Fitting a nanobody to subtilisin-like protease SBT3.11

How can one binder satisfy both oily side chains and a polar loop? This site on subtilisin-like protease SBT3.11 isoform X4, from flowering plants, presents strands bearing tyrosines and aliphatic residues, beside loops offering backbone hydrogen bonds and positive charges. A nanobody must cover the former while replacing the water it strips from the latter. Every structure and binding effect here comes from computer prediction, not measurement.

The target sequence, possibly one domain of the protein: MSAQSVDSASASPAVHIVYMEKPRDEEPEAYHLRTLASVLGSEEAAREALVYSYKNAASGFSAKLTPNQVAEVSKQEGVLQVVPSRTYQLHSGSAGLH

The starting nanobody: QVQLQESGGGLVQAGGSLRLSCAASGYTDSIIVTGWYRQAPGKEREFVAAIFSDGITLYADSVKGRFTISRDNAKNTVYLQMNSLKPEDTAVYYCAADADDGGDKDYWGQGTQVTVSS

This is the structural model for those sequences.
Amino acid sequence: MSAQSVDSASASPAVHIVYMEKPRDEEPEAYHLRTLASVLGSEEAAREALVYSYKNAASGFSAKLTPNQVAEVSKQEGVLQVVPSRTYQLHSGSAGLH
Amino acid sequence: QVQLQESGGGLVQAGGSLRLSCAASGYTDSIIVTGWYRQAPGKEREFVAAIFSDGITLYADSVKGRFTISRDNAKNTVYLQMNSLKPEDTAVYYCAADADDGGDKDYWGQGTQVTVSS
Repeated sequence: MSAQSVDSASASPAVHIVYMEKPRDEEPEAYHLRTLASVLGSEEAAREALVYSYKNAASGFSAKLTPNQVAEVSKQEGVLQVVPSRTYQLHSGSAGLH
Repeated sequence: QVQLQESGGGLVQAGGSLRLSCAASGYTDSIIVTGWYRQAPGKEREFVAAIFSDGITLYADSVKGRFTISRDNAKNTVYLQMNSLKPEDTAVYYCAADADDGGDKDYWGQGTQVTVSS
């Protein structure tokens, strides 16, 4: 990893799984979008980033997030855990490619 | 369409073990996460564990270290290994799935009873 490439504005979003508390009286996707929008700044940005909203097997969603956005999502009320998708972890390190 | 069928429930003494199975059939390639929930009489259904198609697992705090979720893709089956069982684990255990199949369908099994005697 090149030490000179520490620039969060150029970091590519990668898919992460966000595990959340189950909403009591809200549609799961609406809850997930609201949570994501509070970090991304708009519902439009949230819809663009959202990959899938889980409602049966787990409570949470997957979304395309930069490292800074992962940190912010992790602080949101109701978020229990954020884990990276394995696919994006395997090929992120083309250090010095420029 | 996806169908889920649980098996492996039964009566066991506290400290014992059971292995639950959730067999999936139908359009199983669309499944992106499979999980287990449980419901004791008079209580709300609660999350137990889930396994995602990329192998990530999640567990409720109450079962961490005692339960293990795993998947055999060749058999389209997800397992829940339950060790060090306690009377409070007594419940009907349900398998559930989310699928990326263009539908907004709920995929749940019929449930399997687990009873842990003290």

Residues are numbered sequentially along each chain, without an antibody numbering scheme. All substitutions are in the binder, and each trial modifies the reference, meaning the best design so far.

1. Which is predicted to bind more strongly, the reference or a variant changing phenylalanine 52 to isoleucine, aspartate 54 to asparagine and aspartate 104 to proline? The reference, by a wide computed margin. Its Phe52 in CDR2 lies against target Ile17 and Tyr54, while its Asp54 hydrogen-bonds to target Ser85 and Arg86; Asp104 only grazes the target. The variant cannot be placed reliably, and no single substitution can be blamed.

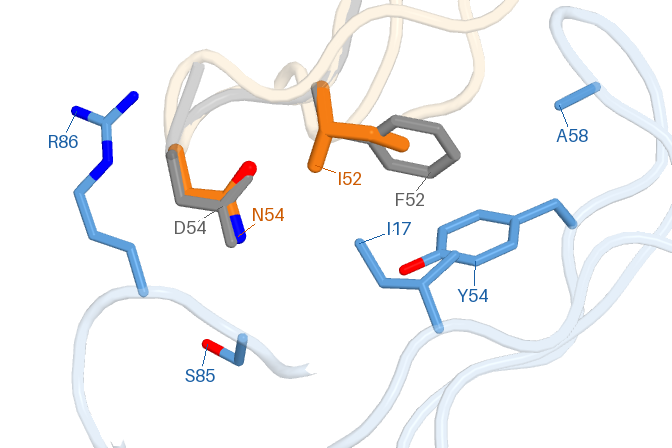
Aspartate 54 to asparagine and phenylalanine 52 to isoleucine near target Ile17, Tyr54 and Arg86, with old side chains gray, new ones orange and target residues blue. In every panel, a dashed line is a polar contact in that particular model; the text goes by what most predictions agree on, which may be fewer bonds.

2. Is binding lower or higher after changing valine 33 to lysine, alanine 97 to leucine and aspartate 100 to glutamate? Much lower, by prediction. In the reference, Val33 in CDR1 touches target Tyr54 and Ala57, while in CDR3 the Ala97 backbone bonds to target Asn56 and Asp100 meets target Tyr52. No dependable pose emerges to show which change matters.

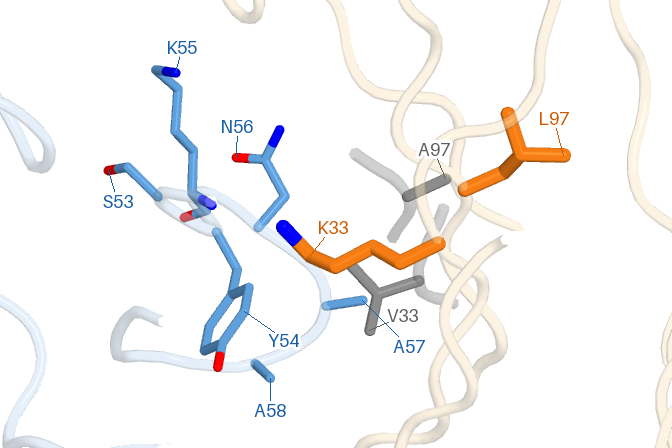
Valine 33 to lysine and alanine 97 to leucine near target Tyr54, Asn56 and Ala57.

3. Would changing aspartate 54 to serine, glycine 55 to lysine and alanine 99 to leucine be a step backward? No, the prediction is more like standing still. Binder Ser54 touches target Arg86 without the aspartate's hydrogen bonds, the lysine finds no lasting partner, and the leucine loses a backbone bond to target Tyr52. Those bonds seem dispensable in this combination.

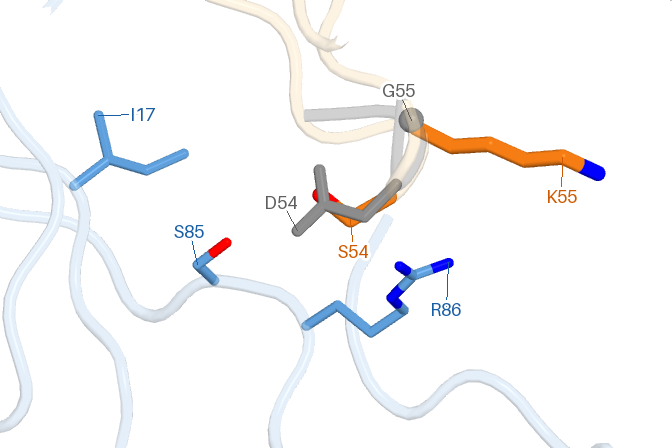
Aspartate 54 to serine and glycine 55 to lysine near target Ser85 and Arg86.

4. Does changing isoleucine 32 to leucine, isoleucine 56 to threonine and aspartate 100 to proline improve or worsen binding? Neither; the computed effect looks neutral. Leucine keeps contact with target Tyr52 and Tyr54, and threonine keeps target Ile17 while bonding to the Arg86 backbone. Perhaps offsetting this, proline only brushes target Tyr52, and binder Trp108 loses its hydrogen bond to target Asn56.

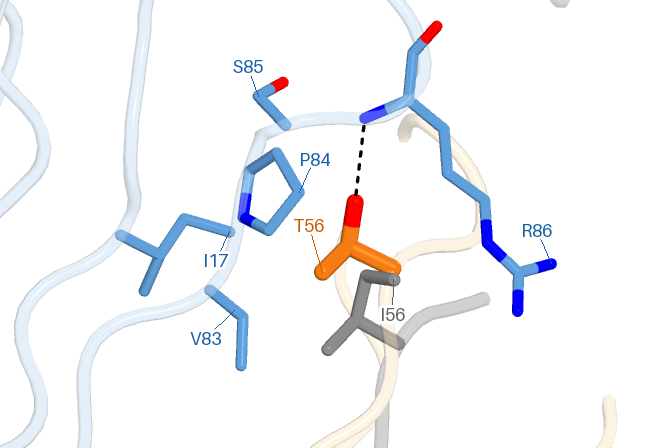
Isoleucine 56 to threonine near target Ile17 and Arg86.

5. Which ranks higher, the reference or aspartate 106 to leucine? The reference is predicted to bind more strongly. Its Asp106 in CDR3 forms a salt bridge with target Lys55. Leucine cannot pair with that charge, which may be why the variant lacks a convincing pose.

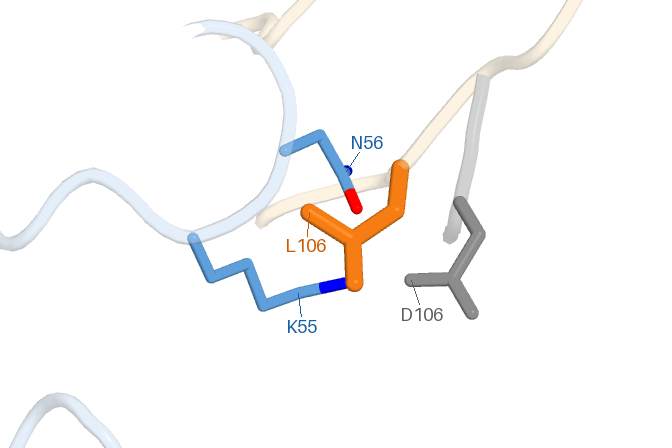
Aspartate 106 to leucine near target Lys55 and Asn56.

6. Is binding lower or higher after changing isoleucine 32 to leucine, aspartate 54 to serine and isoleucine 56 to threonine? Higher in the model, and this becomes the reference. Leucine retains target Tyr52 and Tyr54, serine bonds to target Ser85 but lets go of Arg86, and threonine retains target Ile17. Each has appeared in a neutral trial, and the contacts do not explain their joint gain.

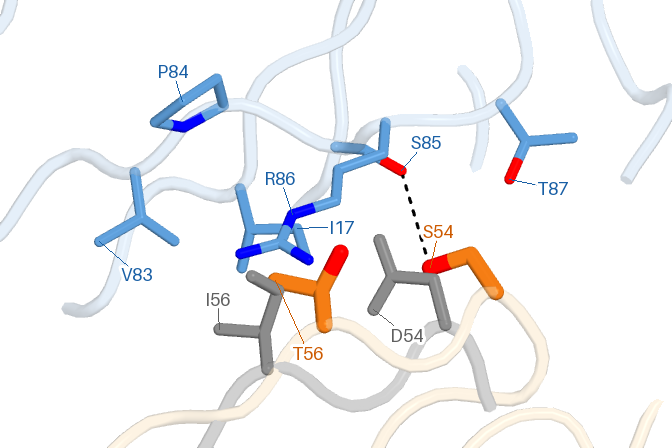
Isoleucine 56 to threonine and aspartate 54 to serine near target Ile17, Ser85 and Arg86.

7. Would aspartate 106 to tyrosine be a step backward? Yes, predicted binding worsens. The aspartate, now resting on target Asn56, gives way to a ring that touches Asn56 and hydrogen-bonds to Lys55. However, binder Ala96 loses target Asn56, and binder Asp98 loses its packing on target Tyr54. As with leucine, added bulk and lost charge may suit this spot poorly.

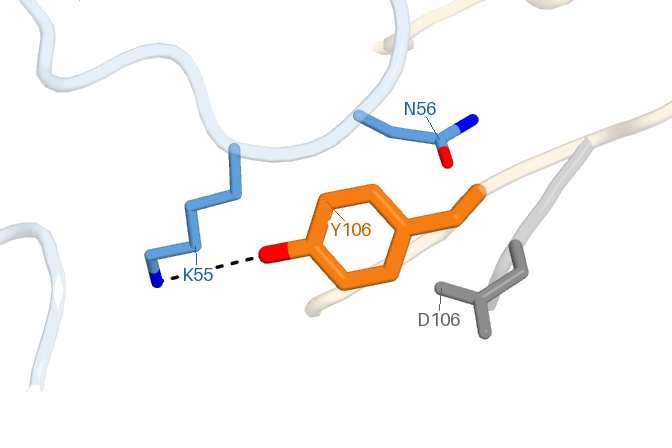
Aspartate 106 to tyrosine near target Lys55 and Asn56.

8. Does changing serine 54 to glutamate, threonine 56 to isoleucine and aspartate 100 to glutamate improve or worsen binding? It is expected to worsen it. Binder Glu54 keeps the bond to target Ser85 and reaches Thr87, Ile56 adds target Val83 and Ser85, and Glu100 preserves the bond to target Tyr52. The broader contact leaves the decline unexplained.

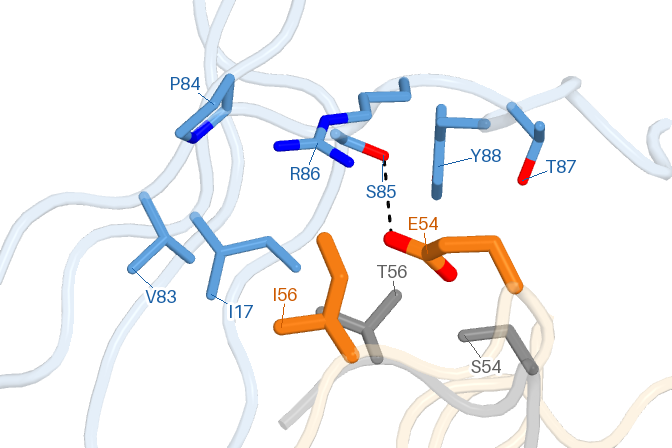
Threonine 56 to isoleucine and serine 54 to glutamate near target Val83, Ser85 and Thr87.

9. How does valine 33 to lysine alone rank against the reference? The reference is predicted to be far stronger. Valine sits against target Tyr54 and Ala57, where a long, charged chain probably finds neither room nor water. No reliable pose remains, so this substitution could also account for trial 2.

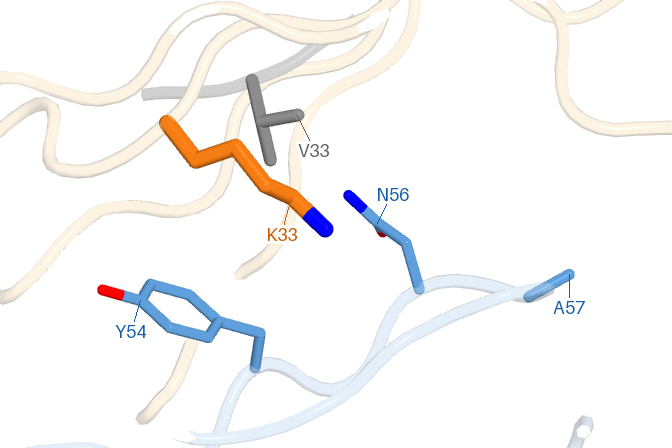
Valine 33 to lysine near target Tyr54 and Ala57.

10. Is binding lower or higher after changing leucine 58 to lysine and alanine 96 to asparagine? The prediction is much lower. Binder Leu58 in CDR2 covers target Tyr19 and Val83, and Ala96 in CDR3 nestles against target Asn56. The variant's placement is uncertain; charge on the oily patch or crowding at the loop could be responsible.

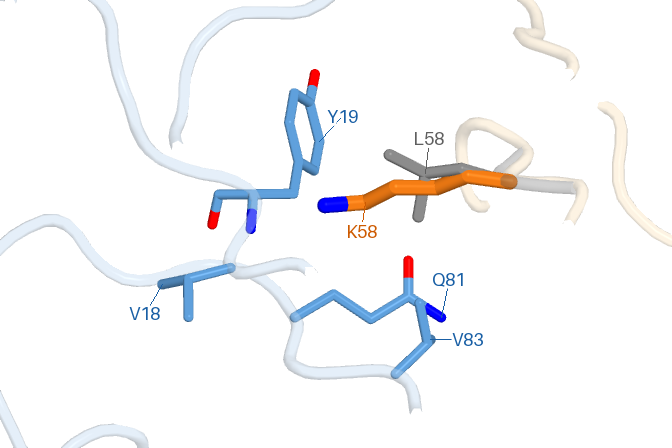
Leucine 58 to lysine near target Tyr19 and Val83.

11. Would changing valine 33 to isoleucine, glycine 35 to serine and aspartate 104 to glutamate be a step backward? Yes, a large predicted one. Binder Val33 and Gly35 both lie near target Ala57, and Asp104 skims target Lys55. Each substitution adds bulk, so crowding is plausible, though there is no trustworthy pose to confirm it.

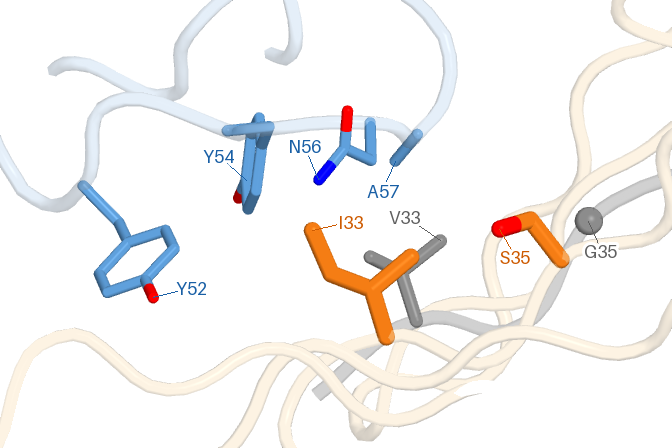
Valine 33 to isoleucine and glycine 35 to serine near target Tyr54 and Ala57.

12. Does changing leucine 58 to tyrosine, aspartate 98 to leucine and aspartate 106 to serine improve or worsen binding? Modelled binding worsens sharply, leaving no credible pose. Binder Asp98 hydrogen-bonds to the target backbone at Lys55, Asn56 and Ala57, which a leucine side chain cannot do. That makes it a suspect, but the binder residues facing target Tyr19 and Asn56 change too.

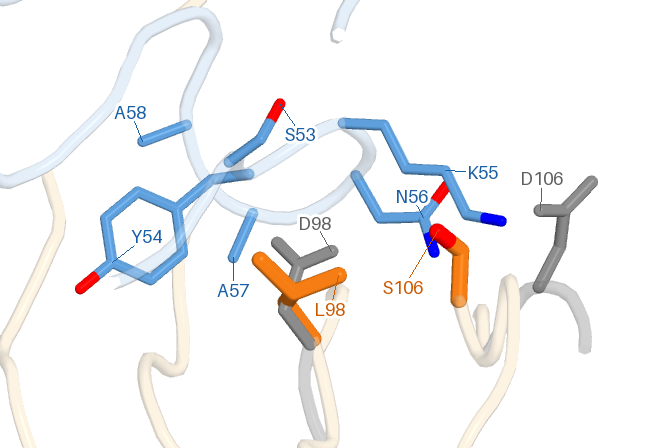
Aspartate 98 to leucine and aspartate 106 to serine near target Lys55, Asn56 and Ala57.

13. Which is expected to bind more strongly, the reference or threonine 56 to aspartate? The reference, according to the prediction. Aspartate keeps target Ile17, touches Ser85 and gains both a salt bridge and a backbone bond with Arg86. Stripping water from a charge beside the oily isoleucine may cost more than these bonds repay.

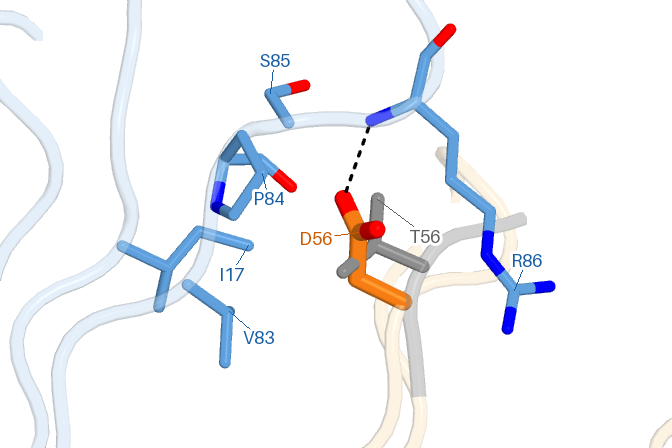
Threonine 56 to aspartate near target Ile17 and Arg86.

14. Is binding lower or higher after leucine 58 to histidine? Far lower, as computed, with no settled pose. A flat, polar ring is probably a poor replacement for leucine's branched hydrocarbon against target Tyr19 and Val83.

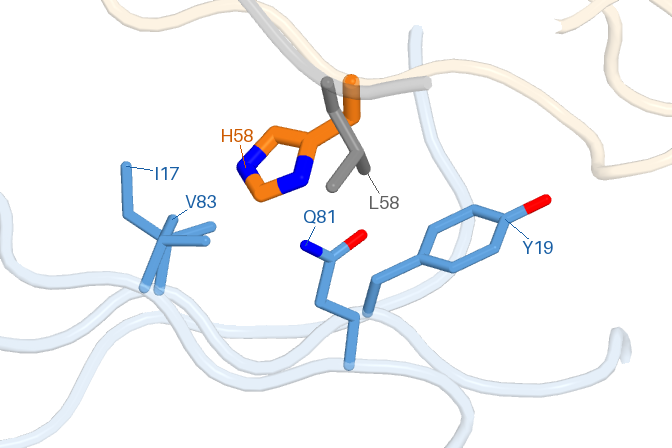
Leucine 58 to histidine near target Tyr19 and Val83.

15. Would changing leucine 58 to phenylalanine and aspartate 100 to glutamate be a step backward? Yes, predicted binding falls. Phenylalanine keeps target Tyr19 but loses Val83, and glutamate gives up the hydrogen bond to target Tyr52. Either loss might matter, despite a new bond from binder Asp98 to the backbone of target Ala58.

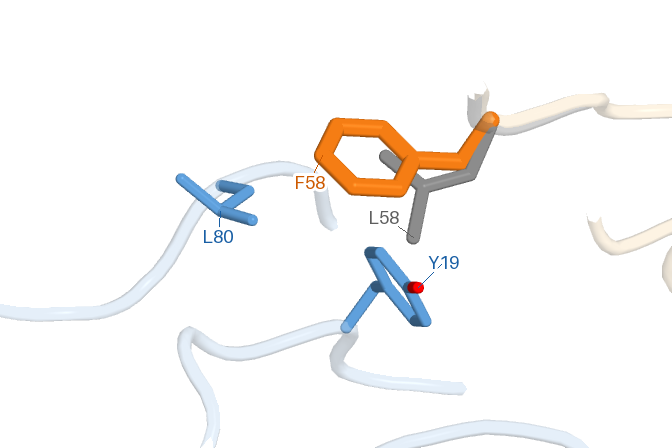
Leucine 58 to phenylalanine near target Tyr19.

16. Does alanine 96 to tyrosine improve or worsen binding? It worsens it greatly in the model, which finds no secure placement. Alanine's methyl group fits against target Asn56, and a large ring there probably pushes away the loop that CDR3 holds.

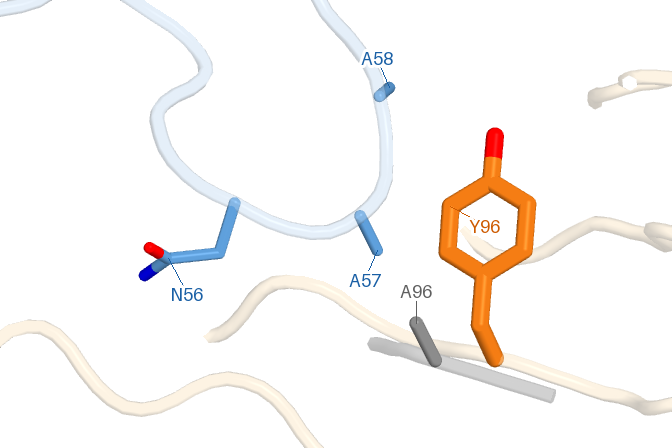
Alanine 96 to tyrosine near target Asn56 and Ala57.

17. How does changing leucine 58 to glutamate and alanine 96 to asparagine rank against the reference? The reference appears far stronger in the prediction. The positions facing target Tyr19, Val83 and Asn56 again yield no reliable pose. Negative charge fares like positive, although the asparagine shared with trial 10 could explain both results.

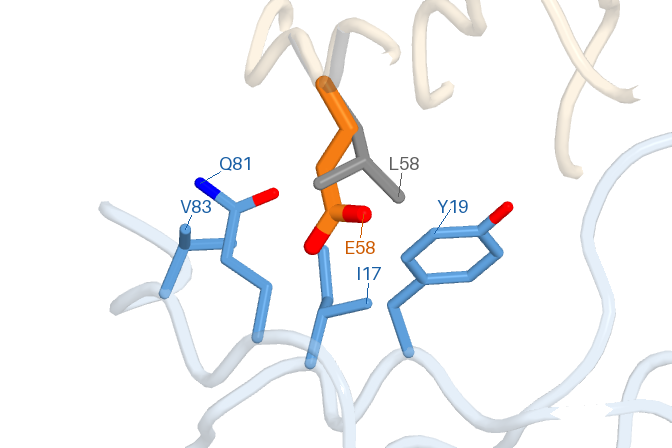
Leucine 58 to glutamate near target Tyr19 and Val83.

18. Is binding lower or higher after valine 33 to alanine? Higher, by prediction, making this the new reference. Alanine keeps target Tyr54 and releases Ala57. Binder Phe47 gains target Ala58 and binder Ser54 bonds to the backbone of target His98, while binder Leu32 loses target Tyr54. Less bulk may let the surfaces settle together, consistent with the lysine and isoleucine trials.

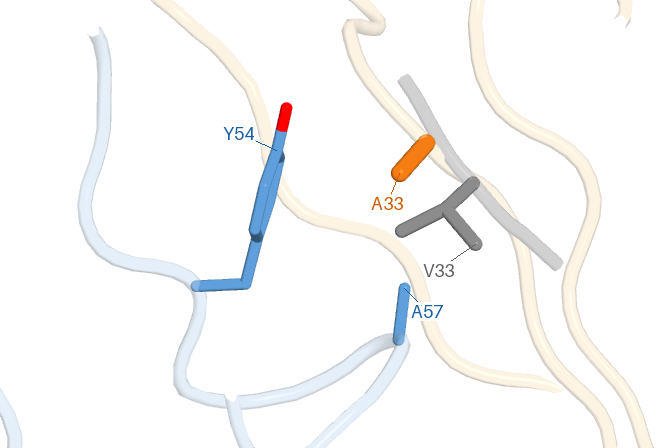
Valine 33 to alanine near target Tyr54 and Ala57.

19. Would changing leucine 32 to valine and glycine 103 to leucine be a step backward? No, a predicted step forward, and both are kept. Valine trades target His98 for Tyr54 while retaining Tyr52. Binder Asp100 picks up packing on target Tyr52, and binder Ser54 loses its His98 bond. Binder position 103 makes no lasting target contact before or after, but could influence CDR3's shape, so the credit cannot be divided.

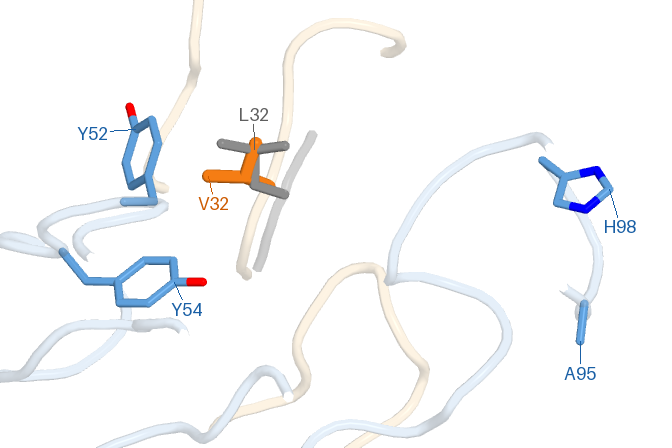
Leucine 32 to valine near target Tyr52, Tyr54 and His98.

The best design overall comes from trial 19 and carries Val32, Ala33, Ser54, Thr56 and Leu103. It has a confidently modelled interface and is predicted to bind far better than the start.

Its sequence: QVQLQESGGGLVQAGGSLRLSCAASGYTDSIVATGWYRQAPGKEREFVAAIFSSGTTLYADSVKGRFTISRDNAKNTVYLQMNSLKPEDTAVYYCAADADDGLDKDYWGQGTQVTVSS

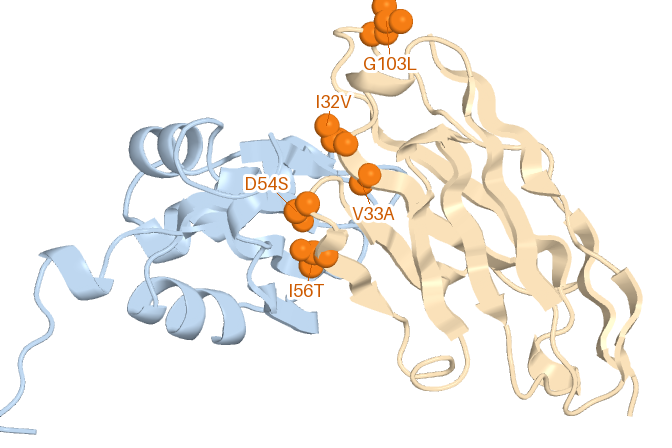
The final complex, with the target pale blue, the binder pale orange and side chains that differ from the start as orange spheres.

What does this target want? The predictions favor compact hydrophobic side chains on its strands: binder Val32 and Ala33 against target Tyr54, and binder Leu58 across target Tyr19 and Val83, supported by binder Phe47 and Phe52. Near target Ser85 and Arg86, they favor small, neutral hydroxyl groups at binder positions 54 and 56, though these arrive together with another change.

At the target loop from Lys55 to Ala57, the favored design keeps binder Ala96 small, uses binder Asp98 and Tyr37 to bond to the backbone, and sets binder Trp108 against target Asn56. Binder Asp104 and Asp106 pair with target Lys55. The predictions argue against bulk at binder positions 33 and 96, polar or ring-shaped replacements at 58, negative charge at 56 and loss of the aspartate at 106. Close fit appears to matter more here than extra contacts.